# A minibinder against PTS sugar transporter subunit IIA

The target was PTS sugar transporter subunit IIA from a Chlamydiia bacterium.

Target sequence: MDLCKKEVAELLNVTESKIDRWIAEGVFPFYQINGNYRFSRMEVEDWVMRGKQEEPSLAAKGIKQYGLYRALHKGAVLHSVPGNTKEELIANVMKVSAGELGVDADVVTEMLMDRERLQSTGINNGIALPHTRESFLSPRQDSVIVAFPERPIDYDSLDGEPVHTLFFLFASDDKKHLHLLSKIAHLTSMTETRELLKEKPNKMSLLEYVRSWEAALGAKATSSC

Starting binder: MSEEERRERQLRIDEQLARSLIRLFKTHGVPTEEIRELVLEVLRERDNPQPEKMFERVFRELQ

Backbone model:
Amino acid sequence: MDLCKKEVAELLNVTESKIDRWIAEGVFPFYQINGNYRFSRMEVEDWVMRGKQEEPSLAAKGIKQYGLYRALHKGAVLHSVPGNTKEELIANVMKVSAGELGVDADVVTEMLMDRERLQSTGINNGIALPHTRESFLSPRQDSVIVAFPERPIDYDSLDGEPVHTLFFLFASDDKKHLHLLSKIAHLTSMTETRELLKEKPNKMSLLEYVRSWEAALGAKATSSC
Amino acid sequence: MSEEERRERQLRIDEQLARSLIRLFKTHGVPTEEIRELVLEVLRERDNPQPEKMFERVFRELQ
């Protein structure tokens, strides 16, 4: 869909002057038809979600609202992950994922296991949230890798249930880390989400589900105190 | 399902969610005030009728 500047300003709840500033700064997606600025709705929405804008308050709002969507977009969805133990499963995820993260698979596997040894990250309803004790460096942005094991695995979860879905969380700072953990826990507390995850969705389907959910949270937060 | 039964189920879900978050964040070494802030934000997003009271009770139980 193709938008004019006024429509973009309305979409983003900002002034046209702010759009002009972003264009002048070379940070906003646009194109021109007969000297008139035109905007792709998808590119504008993607720009907001990726947090590439230079307006700190709008960037912060967009990053917070769509934080899980953005992290999943950067990450991956892995199906039929082999492993008979917690450690084997974590190691197998890291073998596939470490290259893209720019990290050593064995090092990060041990960091994840150090955290698991304190207390299992298996929460409730077949969900685990493997993560490290501290944010480690990432020149990239936050990343979430969703893994579906070949079969549910004993994970020493809080509710004693085997785990069928793991959300591996890699955050660039401690505050983002905690917010993403709470978003994942909130999302997976919903019956609809757990039913979806048992279907082992592909990345596109999962991203659209999460996007819609985070959009709904943003609308609700605006309405309520 | 009756409205009362739905409310009770919602509260049980809220309690379990709060318990999970508090447990995760305590193990992560998060200060109590920050745990409270994060958990209350989630409970309010879920329209919990008494989020502060639920947090304090669950937090005390998990001490």

All structures here were computed, so every effect on binding is a prediction rather than a measurement.

## The target helix from L178 to S189

E34→L, in the binder's second helix, was expected to reduce affinity. Glutamate had only grazed target L178, whereas leucine rested against it. The added hydrophobic contact did not explain the loss, and the starting design remained the running best.

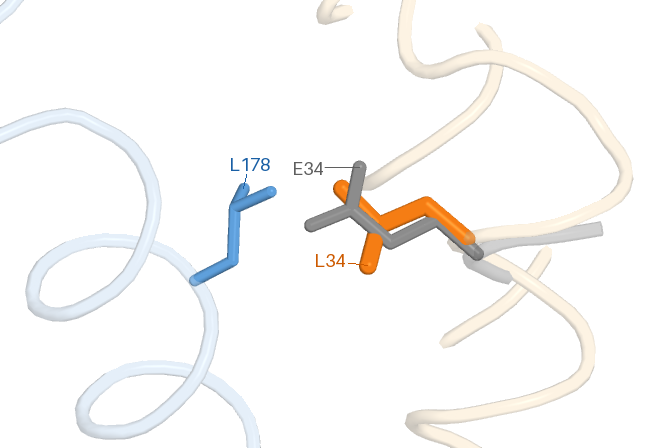
E34→L beside target L178, with the old side chain in gray, the new one in orange and the target in blue. Here and below, any dashes link polar atoms that lie close in one sampled model; the discussion ignores those that don't recur across predictions.

The variant L17→H + S20→D, both in helix 1, was expected to be a far weaker binder. L17 had lain across target A185, H186 and S189, while S20 touched target I123 and hydrogen-bonded to N124. The variant could not be placed reliably on the target. A polar ring replacing leucine, a new charge near I123, or both may have been responsible.

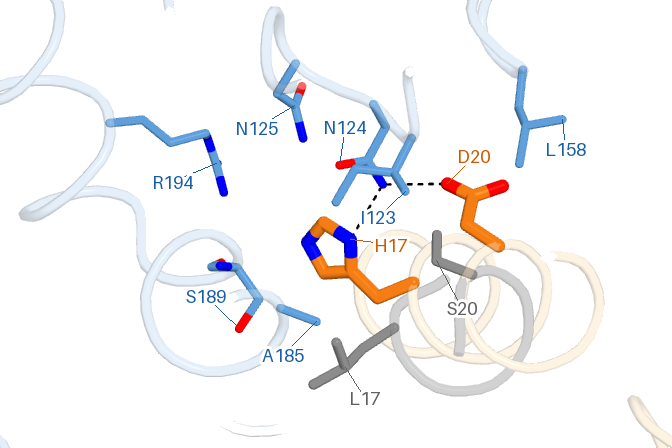
L17→H + S20→D, with target residues including I123, N124, A185 and S189.

## The Q119 loop and the binder's third helix

R23→D was expected to lower affinity. The long arginine in helix 1 had hydrogen-bonded to target Q119 and leaned on both Q119 and L158. Aspartate scarcely reached Q119, and binder L24 also lost its contact with target I123. The shorter reach or reversed charge probably unsettled this part of the interface.

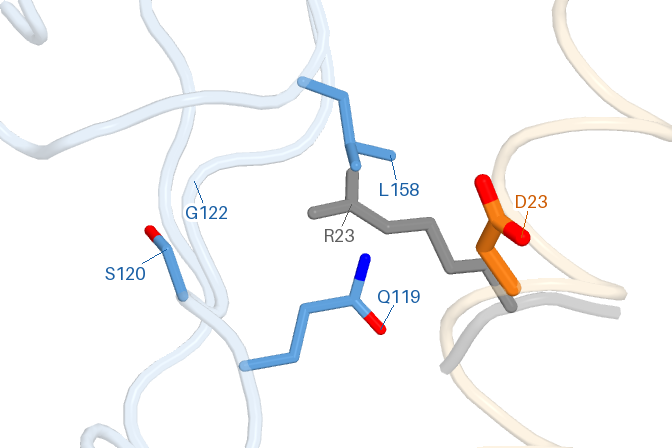
R23→D near target Q119, S120, G122 and L158.

With R57→E, affinity was expected to stay about the same. Neither side chain made a lasting target contact from helix 3, which likely explained why this charge reversal was tolerated. It was not carried forward.

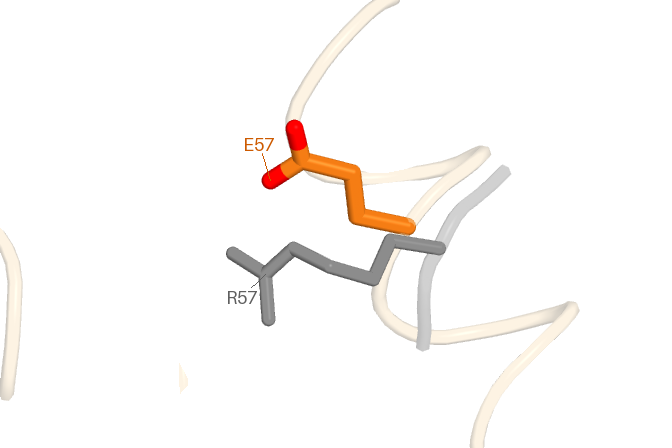
R57→E, with no target residue close enough to be drawn.

## The binding face of helix 1

A large drop in affinity was expected for L17→V + E41→T. The substitutions removed the leucine that met target A185, H186 and S189, along with a helix 2 salt bridge to target K64, and no dependable complex emerged. Both new residues were shorter and β-branched, a shape that helices generally disfavor, but their effects could not be separated.

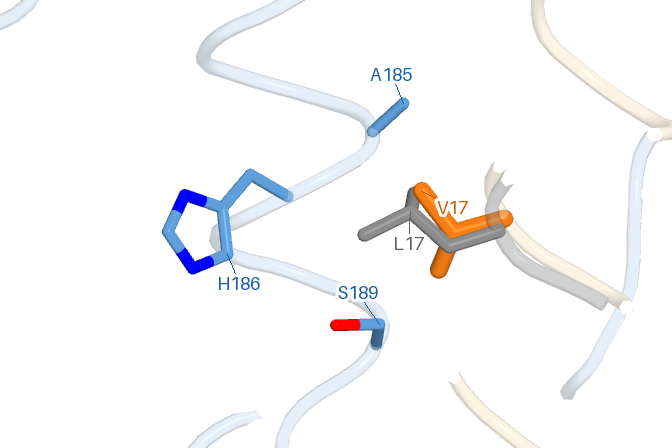
L17→V beside target A185, H186 and S189.

S20→Y + F25→V was expected to reduce affinity sharply. Tyrosine touched target N124 but lacked serine's hydrogen bond to it and its contact with I123. Valine only brushed target L178 and L181, which the phenylalanine ring had covered. Nearby, binder T27 switched its hydrogen bond from target Q119 to R115, and binder H28 moved from H177 to H131, suggesting that the helix had shifted.

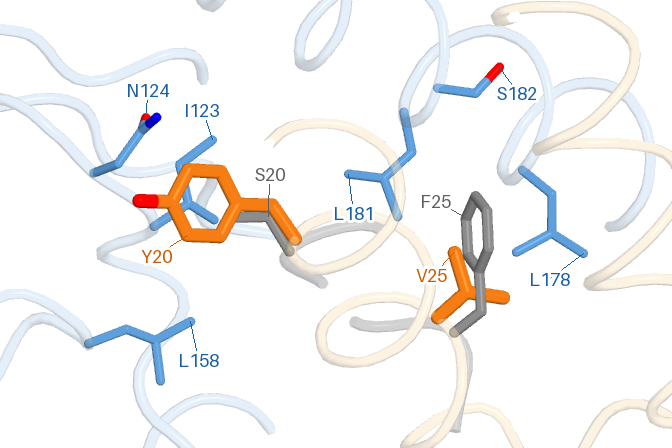
S20→Y + F25→V, with target residues including I123, N124, L178 and L181.

F25→A was expected to give a much weaker binder on its own. Alanine made only glancing contact with target L178 and none with L181. Binder L21 came away from target A185, while T27 left L118 and again traded its Q119 hydrogen bond for one to R115. Together with the valine variant, this suggested that the target's leucine patch needed a large hydrophobic partner.

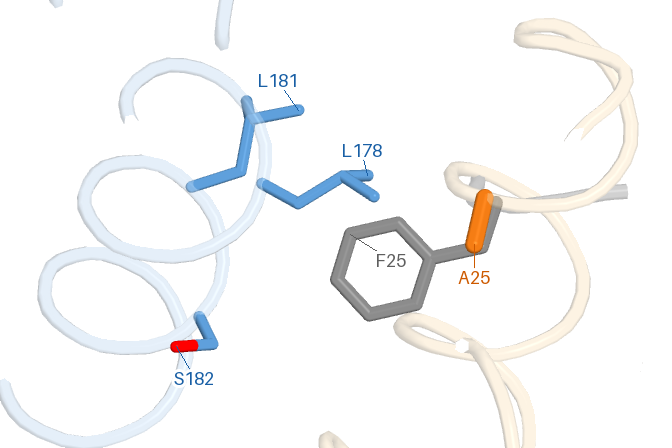
F25→A facing target L178, L181 and S182.

For L21→F + R23→F, the expected loss of affinity was also large. Binder L21 had sat against the small target residues S182 and A185, and R23 had supplied a hydrogen bond to Q119. The variant had no trustworthy bound arrangement. A ring at position 21 may have crowded the target helix, though the loss of arginine could also have contributed.

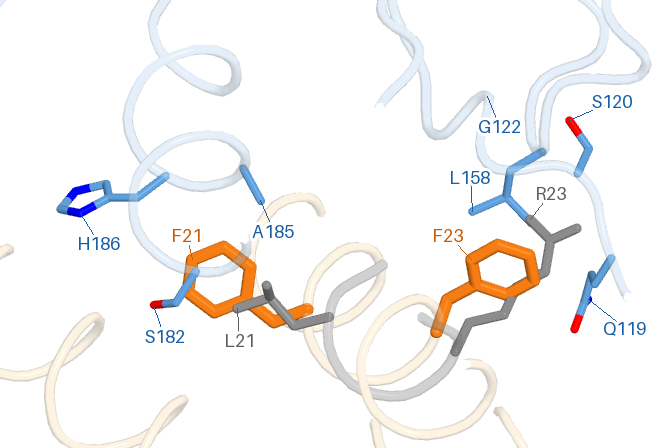
L21→F + R23→F, with target residues including Q119, L158, S182 and A185.

## Helix 2 and target H186

E34→V + E45→D, both in helix 2, was expected to be a weaker binder. Valine, like the glutamate before it, hardly met target L178. Aspartate stayed against target L217 but lost E45's hydrogen bond to H186 and a backbone hydrogen bond involving K220. Binder H28 also parted from L178. Shortening position 45 offered a plausible explanation, although it was not tested alone.

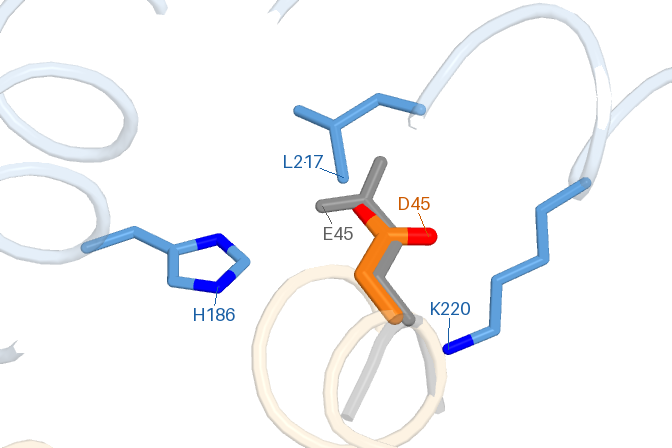
E45→D near target H186, L217 and K220.

S20→N + E45→Q was expected to enhance affinity, and it became the running best. Asparagine preserved serine's contact with target I123 and its hydrogen bond to N124. Glutamine, as long as glutamate but uncharged, retained the H186 hydrogen bond and the L217 contact, though not the backbone bond with K220. The contacts did not account for the gain, and neither substitution could be credited separately.

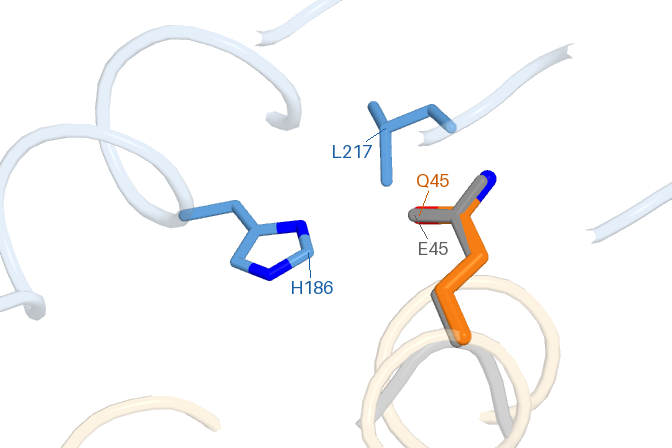
E45→Q beside target H186 and L217.

## Binder positions 21 and 28

Added to that design, L21→A + E41→L was expected to weaken binding greatly. E41 by then only skimmed target H179, whereas L21 still nestled against S182 and A185. No reliable complex was obtained. A gap left by alanine seemed the likelier cause, but the pairing left this uncertain.

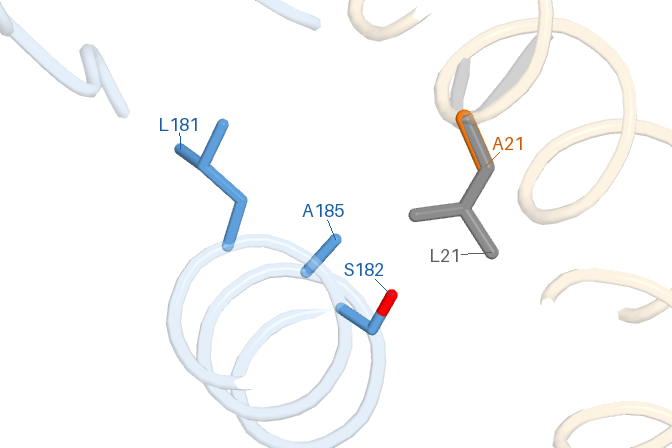
L21→A near target L181, S182 and A185, with the variant laid onto the earlier design's pose.

H28→D, at the end of helix 1, was expected to make a stronger binder. In the running best, histidine had hydrogen-bonded to target H131 and lain against H131 and L178. Aspartate gave up that packing but kept a hydrogen bond to H131 and formed a salt bridge with target R115. Binder L24 also gained contact with target T121, and E34 with L178. Pairing a carboxylate with the arginine probably drove the improvement, and this variant became the running best.

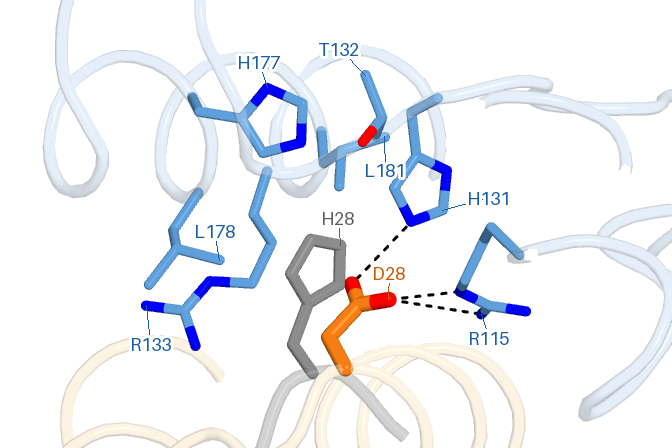
H28→D among target residues including R115, H131, R133 and L178.

L21→H + E41→H was expected to cost a great deal of affinity. Neither histidine held a steady target contact, so L21's fit against S182 and A185 disappeared, as did E41's faint touch on H179. Binder L17, L24 and E34 also lost target A185, T121 and L178, respectively. The binder appeared to have been displaced, perhaps because a polar ring suited the site of L21 poorly.

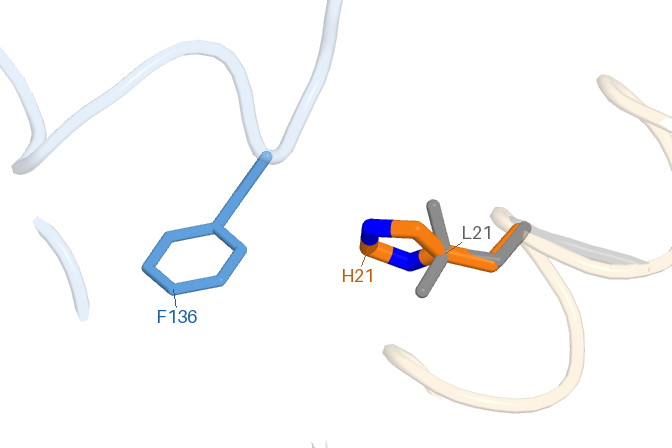
L21→H near target F136, with the old binder laid onto the new pose.

The variant I13→L + D28→Y was expected to bind more weakly. Position 13, in helix 1, remained at the fringe of target S189. Tyrosine spread across target H131, R133, H177, L178 and L181 and hydrogen-bonded to H177, but the R115 salt bridge and H131 hydrogen bond were gone. Binder F25 gained target S182, while L24, T27 and E34 each lost packing. The broad aromatic contact apparently did not replace the charge pair, although I13→L may have played a part.

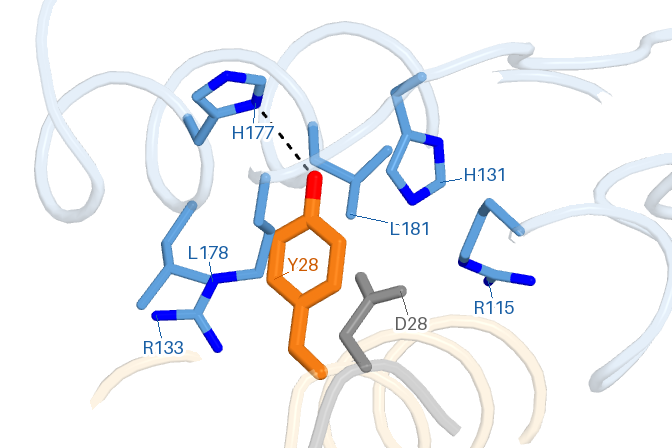
D28→Y among target R115, H131, R133, H177, L178 and L181.

By itself, L21→R was expected to reduce affinity severely. With a long, charged side chain replacing the leucine against target S182 and A185, the binder found no convincing placement. Taken with the paired phenylalanine, alanine and histidine variants, this suggested a snug site selective for both size and nonpolar character.

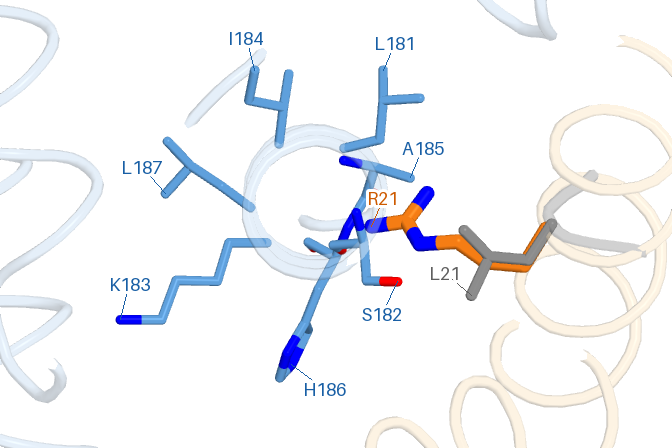
L21→R by target L181 through L187, with the variant laid onto the earlier design's pose.

## The loop at I123 and N124

N20→E was expected to leave affinity essentially unchanged. In the running best, asparagine touched target I123 but no longer hydrogen-bonded to N124. Glutamate contacted both and restored that bond, while binder R23 regained its interactions with target Q119 and L158. These extra contacts brought no clear predicted benefit, and N20 was kept.

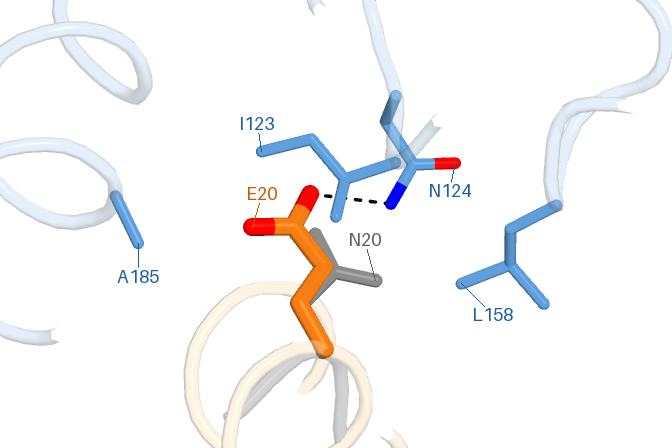
N20→E near target I123, N124, L158 and A185.

## The complete interface

The best design overall carried S20→N + H28→D + E45→Q. Its complex was modeled with confidence, and it was expected to be a far stronger binder than the starting design.

Final binder: MSEEERRERQLRIDEQLARNLIRLFKTDGVPTEEIRELVLEVLRQRDNPQPEKMFERVFRELQ

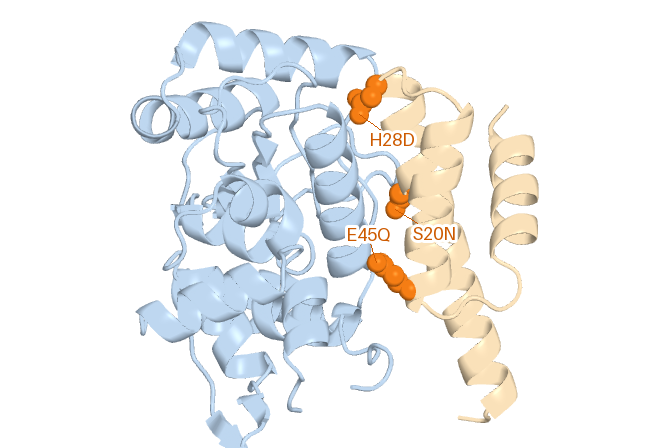
The final complex, with the target in pale blue, the binder in pale orange and the side chains that differ from the start as orange spheres.

The predictions favored a hydrophobic face on binder helix 1: a large ring at position 25 over target L178 and L181, leucine at 21 against S182 and A185, and, on evidence from paired substitutions only, leucine at 17 along A185, H186 and S189. Binder L24 met target T121 and I123, while L38 and V42 added nonpolar contacts from helix 2, though these three were never varied.

Around that face, the models preferred specific polar partners: aspartate at binder position 28 for target R115 and H131, a side chain of glutamine's length at 45 to hydrogen-bond with H186, and asparagine or glutamate at 20 beside I123. They argued against shrinking F25, replacing either L17 or L21, putting aspartate at 23, or making position 34 hydrophobic. Additional contacts alone did not reliably raise predicted affinity.